A tryptophan, the only one in the target, sits in a helix at the site we are examining, with greasy side chains around it and a run of acidic ones nearby. The target is an addiction module antidote protein of the HigA family, from Pseudomonadota, and the binder is a nanobody.

Target sequence: MSIPVEDLPLIDFSDIIDPTADRTPLIHPGEILQEDFLKPLGISQYALAKAIGVSPRRINEIVKGQRGMTTDTALRLAAFFGTDPQSWLNLQNHYDMEQARDVMADILARIPHYERLAA

Starting nanobody: QVQLVESGGGLVQAGGSLRLSCAASGRTSSLKAMGWFRQAQGKEREFVATIYLNVEFLYYTNSVKGRFTISRDDATNTVYLQMNSLKPEDTAIYYCAAIKYGRYGLFLYEDVYAYWGQGTQVTVSS

Here is the predicted structure of the unmutated complex.
């Protein structure tokens, strides 16, 4: 018995995620833009850039995870897709926070709590 | 793997409000997003709203914008649909559905959702 090629995409490996891990996969806003909007809708990065009045380079860098989602870009995307601009900014803020946690852990550990300082 | 249970449906007069709940159980850490679809009698099931889990990314179909609000409670793995200013055309069976991590595609389409609830009836009288 063999599994038809068409049935292989139906096998979902997300259930193998380690349940003891504290983190879900970290997703850059550009991945959501590319994979959940542009590709399914058949919209090229160039066509999006023209439609919202930004350079194609800006869109490409966002999709590649090389450029952050600014308020300006979030507003333009929201107008085009009918999304809430805060949603795009929430994705970016979450990404930035999780990226910073590990990098800054030692720095933050040295910052005293205000109420613990001698008067 | 994941079970979705809707509640909160019922009969309400036009202009009224209802809050639907969808409780998720099982391997809920595998979920990327949860959303709501609805099916009026004799019609195709249609998209209503979606929220990405771990971050508040929201989307609504145009006919419910400004009237419906999707939200989540991380502590209880529950997603809500607050429905205000209800109209007779909102009458439908409302289904909760969920997308797994690793699944890509437009959340407007049913085929990206791996899990579905049994549905809850909402009836809006004039």
């Amino acid at each position: 018995m063999s599994i038809p090629v068409e049935d292989l995409p139906l096998i979902d490996f997300s259930d193998i995620i380690d349940p003891t891990a504290d983190r879900t996969p970290l997703i850059h806003p550009g991945e959501i833009l590319q994979e959940d909007f542009l590709k399914p809708l058949g919209i090229s990065q160039y066509a999006l850039a023209k439609a919202i009045g930004v350079s194609p380079r800006r869109i490409n860098e966002i999709v590649k995870g090389q450029r952050g989602m600014t308020t300006d870009t979030a507003l333009r995307l929201a107008a085009f897709f009918g999304t809430d601009p805060q949603s795009w900014l929430n994705l970016q803020n979450h990404y930035d926070m999780e990226q910073a946690r590990d990098v800054m852990a030692d720095i933050l550990a040295r910052i005293p709590h205000y109420e613990r300082l001698a008067a | 793997q994941v079970q979705l249970v809707e509640s909160g449906g019922g009969l309400v007069q036009a202009g009224g409000s209802l809050r639907l709940s969808c409780a998720a159980s099982g391997r809920t850490s595998s979920l990327k997003a949860m959303g709501w679809f609805r099916q009026a009698q004799g019609k195709e099931r249609e998209f209503v709203a979606t929220i990405y889990l771990n971050v508040e990314f929201l989307y609504y179909t145009n006919s419910v914008k400004g009237r419906f609000t999707i939200s989540r409670d991380d502590a209880t793995n529950t997603v809500y649909l607050q429905m205000n200013s209800l109209k007779p055309e909102d009458t439908a069976i409302y289904y909760c559905a969920a997308i797994k991590y690793g699944r890509y595609g437009l959340f407007l389409y049913e085929d990206v959702y791996a899990y579905w609830g049994q549905g809850t009836q909402v009836t809006v009288s004039s």

Numbering runs sequentially along each chain and follows no antibody scheme. Every structure and outcome here is a computed prediction, untested at the bench.

## Design 1: R27->Y

Nanobody R27, in CDR1, has no lasting contact with the target. What does R27->Y do to the starting design?

Result: Predicted affinity is essentially unchanged, and the starting design stays. Y27 finds no stable partner either, so trading a charge for a ring probably matters little here.

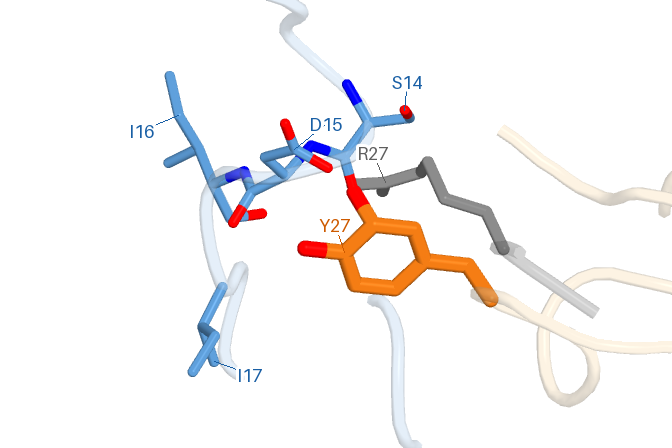
R27->Y with target S14, D15, I16 and I17; in the close-ups, the old side chain is gray, the new one orange and the target's residues blue. Throughout, dashed lines are the polar contacts of just the one model drawn; the text counts only contacts that most of the models share.

## Design 2: S30->A

S30, also in CDR1, likewise holds nothing on the target. How does S30->A, which removes its hydroxyl, fare?

Result: The two designs are about level by the score, and the mutation is not kept. A30 is just as unengaged, which suggests that the hydroxyl contributes little.

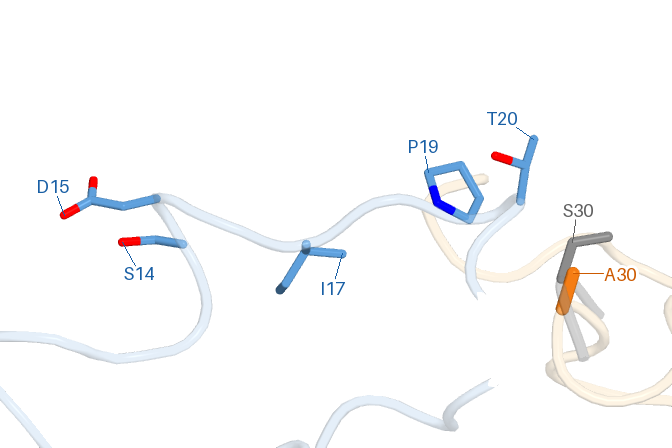
S30->A with target S14, D15, I17, P19 and T20.

## Design 3: F57->V

In CDR2, F57 rests against target F37, S87, W88 and L91. What happens with F57->V, a smaller but still hydrophobic side chain?

Result: The mutation is predicted to impair binding severely and is dropped. The nanobody can no longer be placed reliably on the target. Valine probably lacks the reach and broad face to cover this largely aromatic patch.

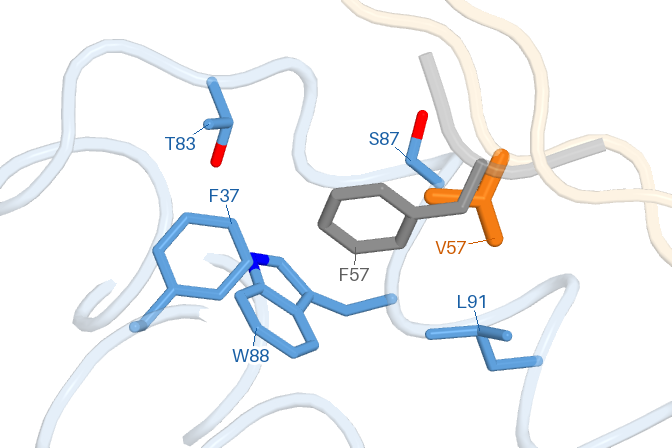
F57->V with target F37, T83, S87, W88 and L91.

## Design 4: Y59->Q + G105->K + L106->M

Y59 in CDR2 hydrogen-bonds to the backbone of target F81 and lies against G82 and T83. In CDR3, G105 grazes target E35, D36 and P40, while L106 leans on target P40 and L41. What follows from Y59->Q + G105->K + L106->M?

Result: This design is far inferior by the score, and the starting design stays. No dependable complex emerges. Lysine might complement the nearby acids, but it could also crowd a spot that fits glycine, and the lost tyrosine ring is another suspect.

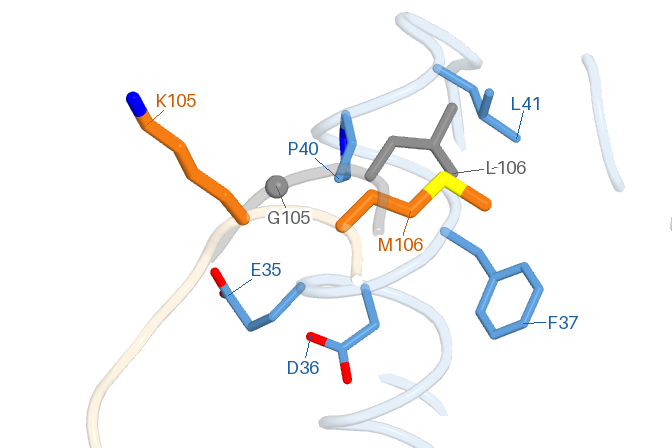
L106->M and G105->K with target E35, D36, F37, P40 and L41.

## Design 5: S30->Q + K32->R + F57->W + Y101->R

S30 is free, K32 in CDR1 forms a salt bridge with target D36, F57 covers the patch around target W88, and Y101 in CDR3 lies on target P25 and I27. Where does S30->Q + K32->R + F57->W + Y101->R take us?

Result: Predicted affinity is much lower, so nothing is kept. The binding arrangement becomes uncertain. Tryptophan may be too bulky for the space F57 fills, although any of the other mutations could share the blame.

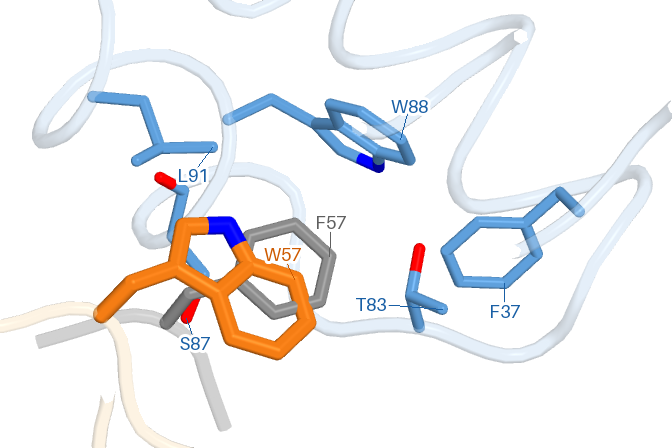
F57->W with target F37, T83, S87, W88 and L91.

## Design 6: R27->I + S30->P + Y52->L + F57->V

R27 and S30 have no regular partners. Y52 in CDR2 touches target I32 and hydrogen-bonds to D36, and F57 sits against target F37, S87, W88 and L91. What of R27->I + S30->P + Y52->L + F57->V?

Result: The set is predicted to impair binding greatly and is discarded, again with no trustworthy placement. F57->V did as much alone, so we learn little about its companions.

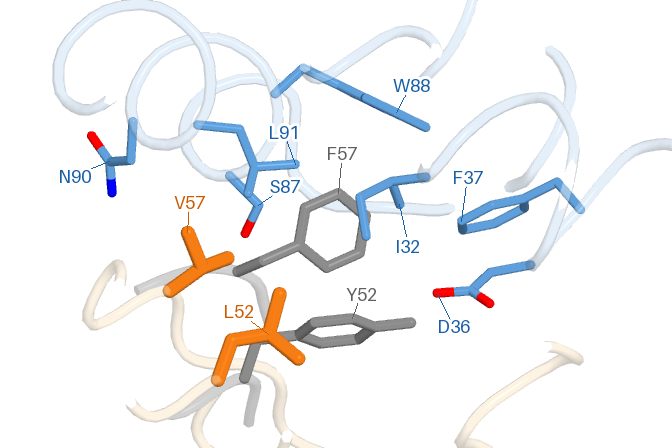
F57->V and Y52->L with target I32, D36, F37, S87, W88, N90 and L91.

## Design 7: N54->F

N54, a small polar residue in CDR2, rests on target T24. How does the interface respond to N54->F?

Result: Predicted affinity is higher, and this becomes the best design so far. F54 packs against target I27, L91 and H94 and makes a backbone hydrogen bond to H94. The ring probably buries greasy surface that asparagine left uncovered, bridging a target loop and a helix.

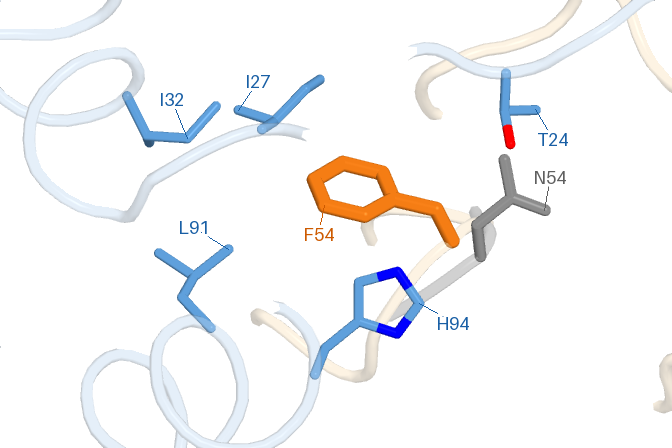
N54->F with target T24, I27, I32, L91 and H94.

## Design 8: L106->F + L108->R + Y109->F

In CDR3, L106 contacts target P40 and L41, Y109 only brushes the same pair, and L108 has no consistent partner. With F54 in place, what does L106->F + L108->R + Y109->F bring?

Result: The design is superior by the score, and all three mutations are carried forward. F106 lies against target F37 and L41, and its backbone hydrogen-bonds to that of target D36. F109 settles on target P40, while R108 stays unengaged. Nanobody G105 also gains a backbone hydrogen bond to target D36, and Y52 reaches target L91. CDR3 seems to sit more snugly on the helix, though no single mutation can be credited.

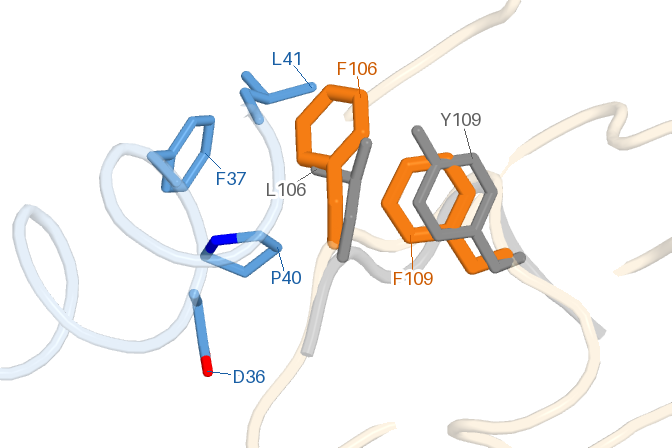
L106->F and Y109->F with target D36, F37, P40 and L41.

## Design 9: Y52->W

Y52 now touches target I32 and L91 and hydrogen-bonds to D36. What is the effect of the larger ring in Y52->W?

Result: Predicted affinity is far lower, and design 8 remains the best design so far. W52 keeps the packing but loses the hydrogen bond, and nanobody F54 loses touch with target T24 and I27. The likely cost is twofold: the acid loses a partner, and the extra bulk disturbs a neighbor.

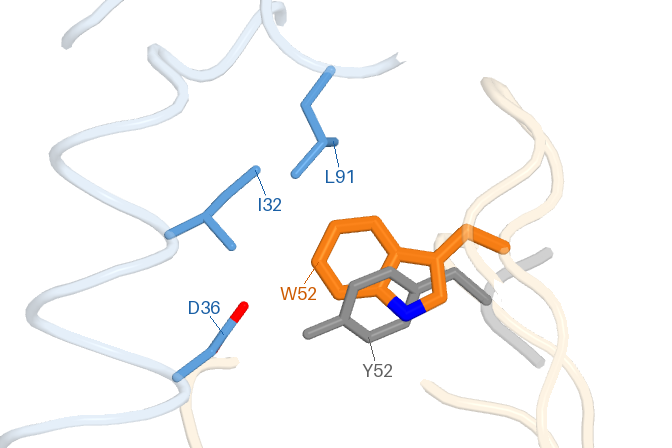
Y52->W with target I32, D36 and L91.

## Design 10: K100->E

K100 in CDR3 makes no sustained contact with the target. What comes of reversing its charge with K100->E?

Result: There is no clear change by the score, so design 8 stays. E100 makes no contact either, and is presumably too far from the target's acids for its charge to count.

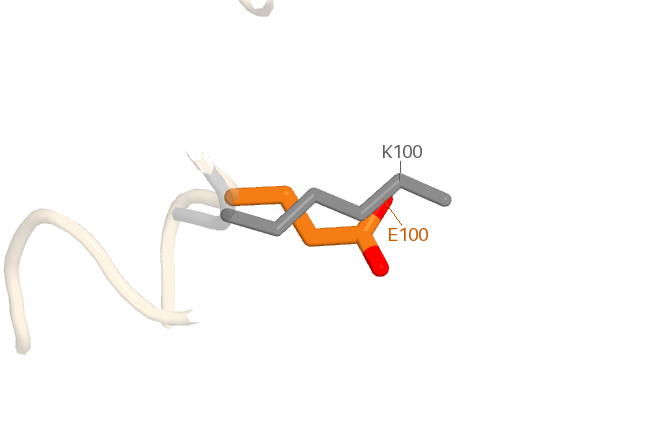
K100->E, with no target residue close enough to be drawn.

## Design 11: F54->Y + E56->V + Y101->P + F106->W

F54 packs against target T24, I27, L91 and H94, and E56 makes a backbone hydrogen bond to target N90. Y101 lies along target T24, P25 and I27. F106 touches target F37 and L41 and bonds to the backbone of D36. How does F54->Y + E56->V + Y101->P + F106->W compare?

Result: It is far inferior by the score and is set aside. Y54 keeps only target L91 and H94, and P101 makes no lasting contact. V56 preserves the backbone bond, which needs no particular side chain. W106 adds target P40 but loses the bond to D36, while nanobody Y52 and F109 lose packing. Loosening in both CDR2 and CDR3 may explain the drop.

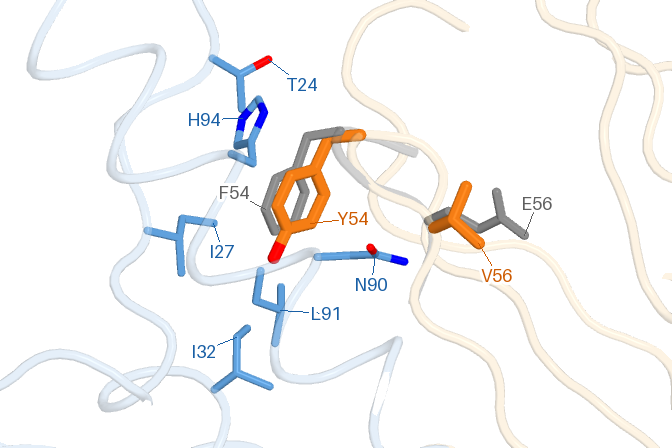
F54->Y and E56->V with target T24, I27, I32, N90, L91 and H94.

## Design 12: Y52->R + R103->N + Y104->I

Y52 bonds to target D36 and touches I32 and L91. In CDR3, R103 skims target D36, while Y104 hydrogen-bonds to target E31 and rests on E35. What do you expect from Y52->R + R103->N + Y104->I?

Result: These mutations are predicted to impair binding heavily, and none is kept. The complex has no reliable geometry. Arginine could in principle pair with target D36, but losing two tyrosines that both pack and donate hydrogen bonds may outweigh that.

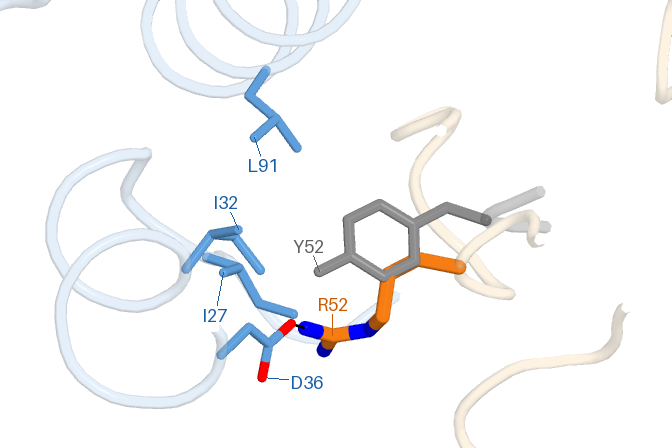
Y52->R with target I27, I32, D36 and L91.

## Design 13: Y52->F + V55->I + L58->P

Along CDR2, Y52 offers its hydroxyl to target D36, V55 contacts target N90, L91 and H94, and L58 makes a backbone hydrogen bond to target S87. How does Y52->F + V55->I + L58->P turn out?

Result: Predicted affinity is much lower, and design 8 stays. I55 keeps valine's partners, but F52 retains only target I32. P58, lacking a backbone NH, merely grazes target S87, and nanobody Y59 loses its bond to target F81. The missing hydrogen bonds are a plausible cause, though we cannot separate their effects.

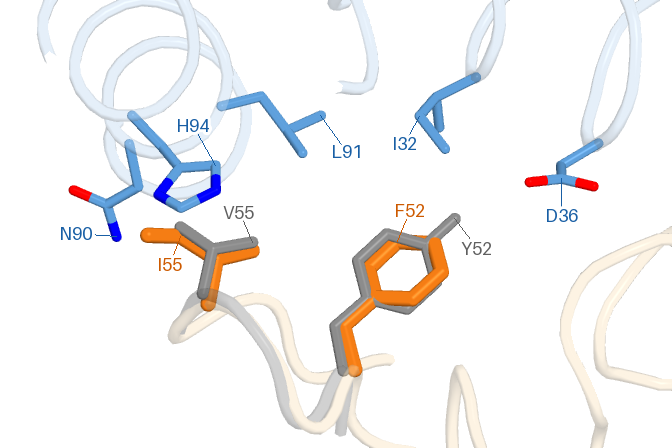
V55->I and Y52->F with target I32, D36, N90, L91 and H94.

## Design 14: F54->Q + Y104->Q + G105->V + F106->Y

F54 spans target T24, I27, L91 and H94, and Y104 engages target E31 and E35. G105 and F106 bond through their backbones to target D36, with F106 also touching F37 and L41. What does F54->Q + Y104->Q + G105->V + F106->Y do?

Result: The design is greatly inferior by the score and is not kept. Q54 hydrogen-bonds to the backbone of target P25 and I27 but gives up L91. Q104 shifts to target K39 and P40. V105 and Y106 lose their bonds to target D36, though Y106 still packs on the helix. The new polar contacts apparently cannot offset the lost packing and the altered fit of CDR3.

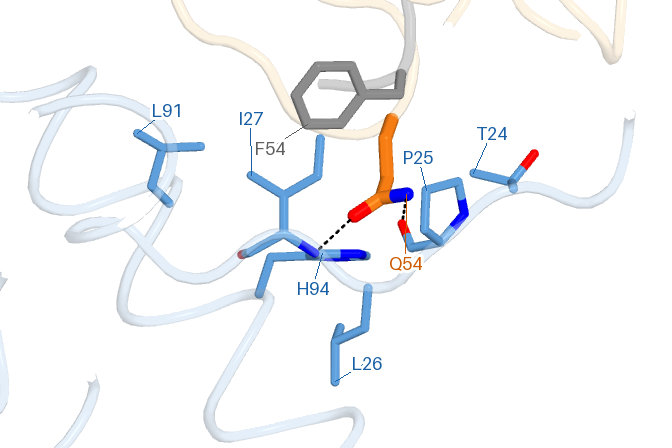
F54->Q with target T24, P25, L26, I27, L91 and H94.

## Design 15: K100->E + Y101->K + F109->L + V112->L

In CDR3, K100 and V112 have no steady partners, Y101 lies along target T24, P25 and I27, and F109 rests on target P40. What is the outcome of K100->E + Y101->K + F109->L + V112->L?

Result: The set is predicted to improve binding, and all four mutations are kept. L109 forms a backbone-to-backbone hydrogen bond with target P40, and L112 packs against target D36 and P40. Nanobody G105 gains a backbone bond to target E35, and F107 meets target K39. E100 and K101 hold nothing, and Y52, F54 and F57 each give up some packing. K100->E was neutral alone, so the gain may come from CDR3 reseating around target P40, but its source is not isolated.

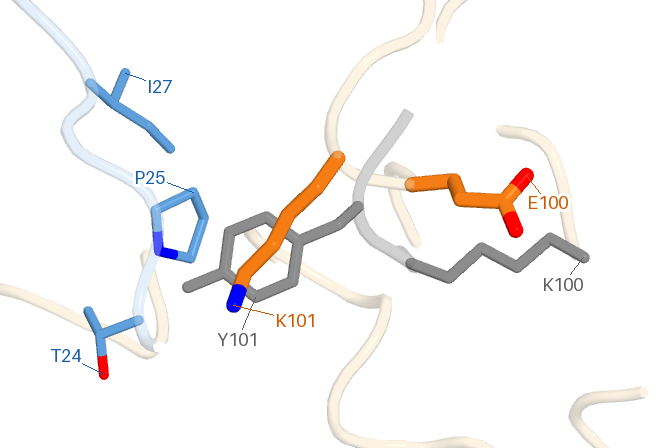
Y101->K and K100->E with target T24, P25 and I27.

## What the target wants

Design 15 is the best overall, far superior to the start by the score, with a confidently predicted interface. It carries N54->F + K100->E + Y101->K + L106->F + L108->R + Y109->L + V112->L.

Final nanobody: QVQLVESGGGLVQAGGSLRLSCAASGRTSSLKAMGWFRQAQGKEREFVATIYLFVEFLYYTNSVKGRFTISRDDATNTVYLQMNSLKPEDTAIYYCAAIEKGRYGFFRLEDLYAYWGQGTQVTVSS

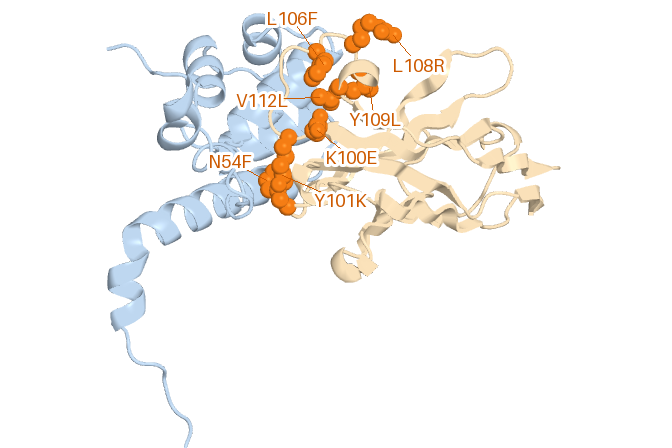
The whole final complex, with the target pale blue, the binder pale orange and the side chains that differ from the start as orange spheres.

The predictions favor an aromatic core in CDR2: phenylalanine at nanobody position 57 against target F37, W88 and L91, and another at 54 against target I27, L91 and H94. At 52 they favor tyrosine, whose ring meets target I32 while its hydroxyl bonds to D36. Single mutations support each of these choices.

The evidence for the rim is less direct. In the best model, nanobody K32 pairs with target E31 and D36, Y59 lies on target F37 and T83, and Y104 rests on target E31 and E35. Glycine at 105 and leucines at 109 and 112 accompany a close fit of CDR3 along the target helix from E35 to P40.

The predictions argue against shrinking nanobody F57 or enlarging Y52. More tentatively, they disfavor removing the Y52 hydroxyl, proline at 58, polar groups at 54 and a side chain at 105. Nanobody positions 27, 30 and 100 make no lasting contact with the target, and the single mutations tried there offer no predicted gain.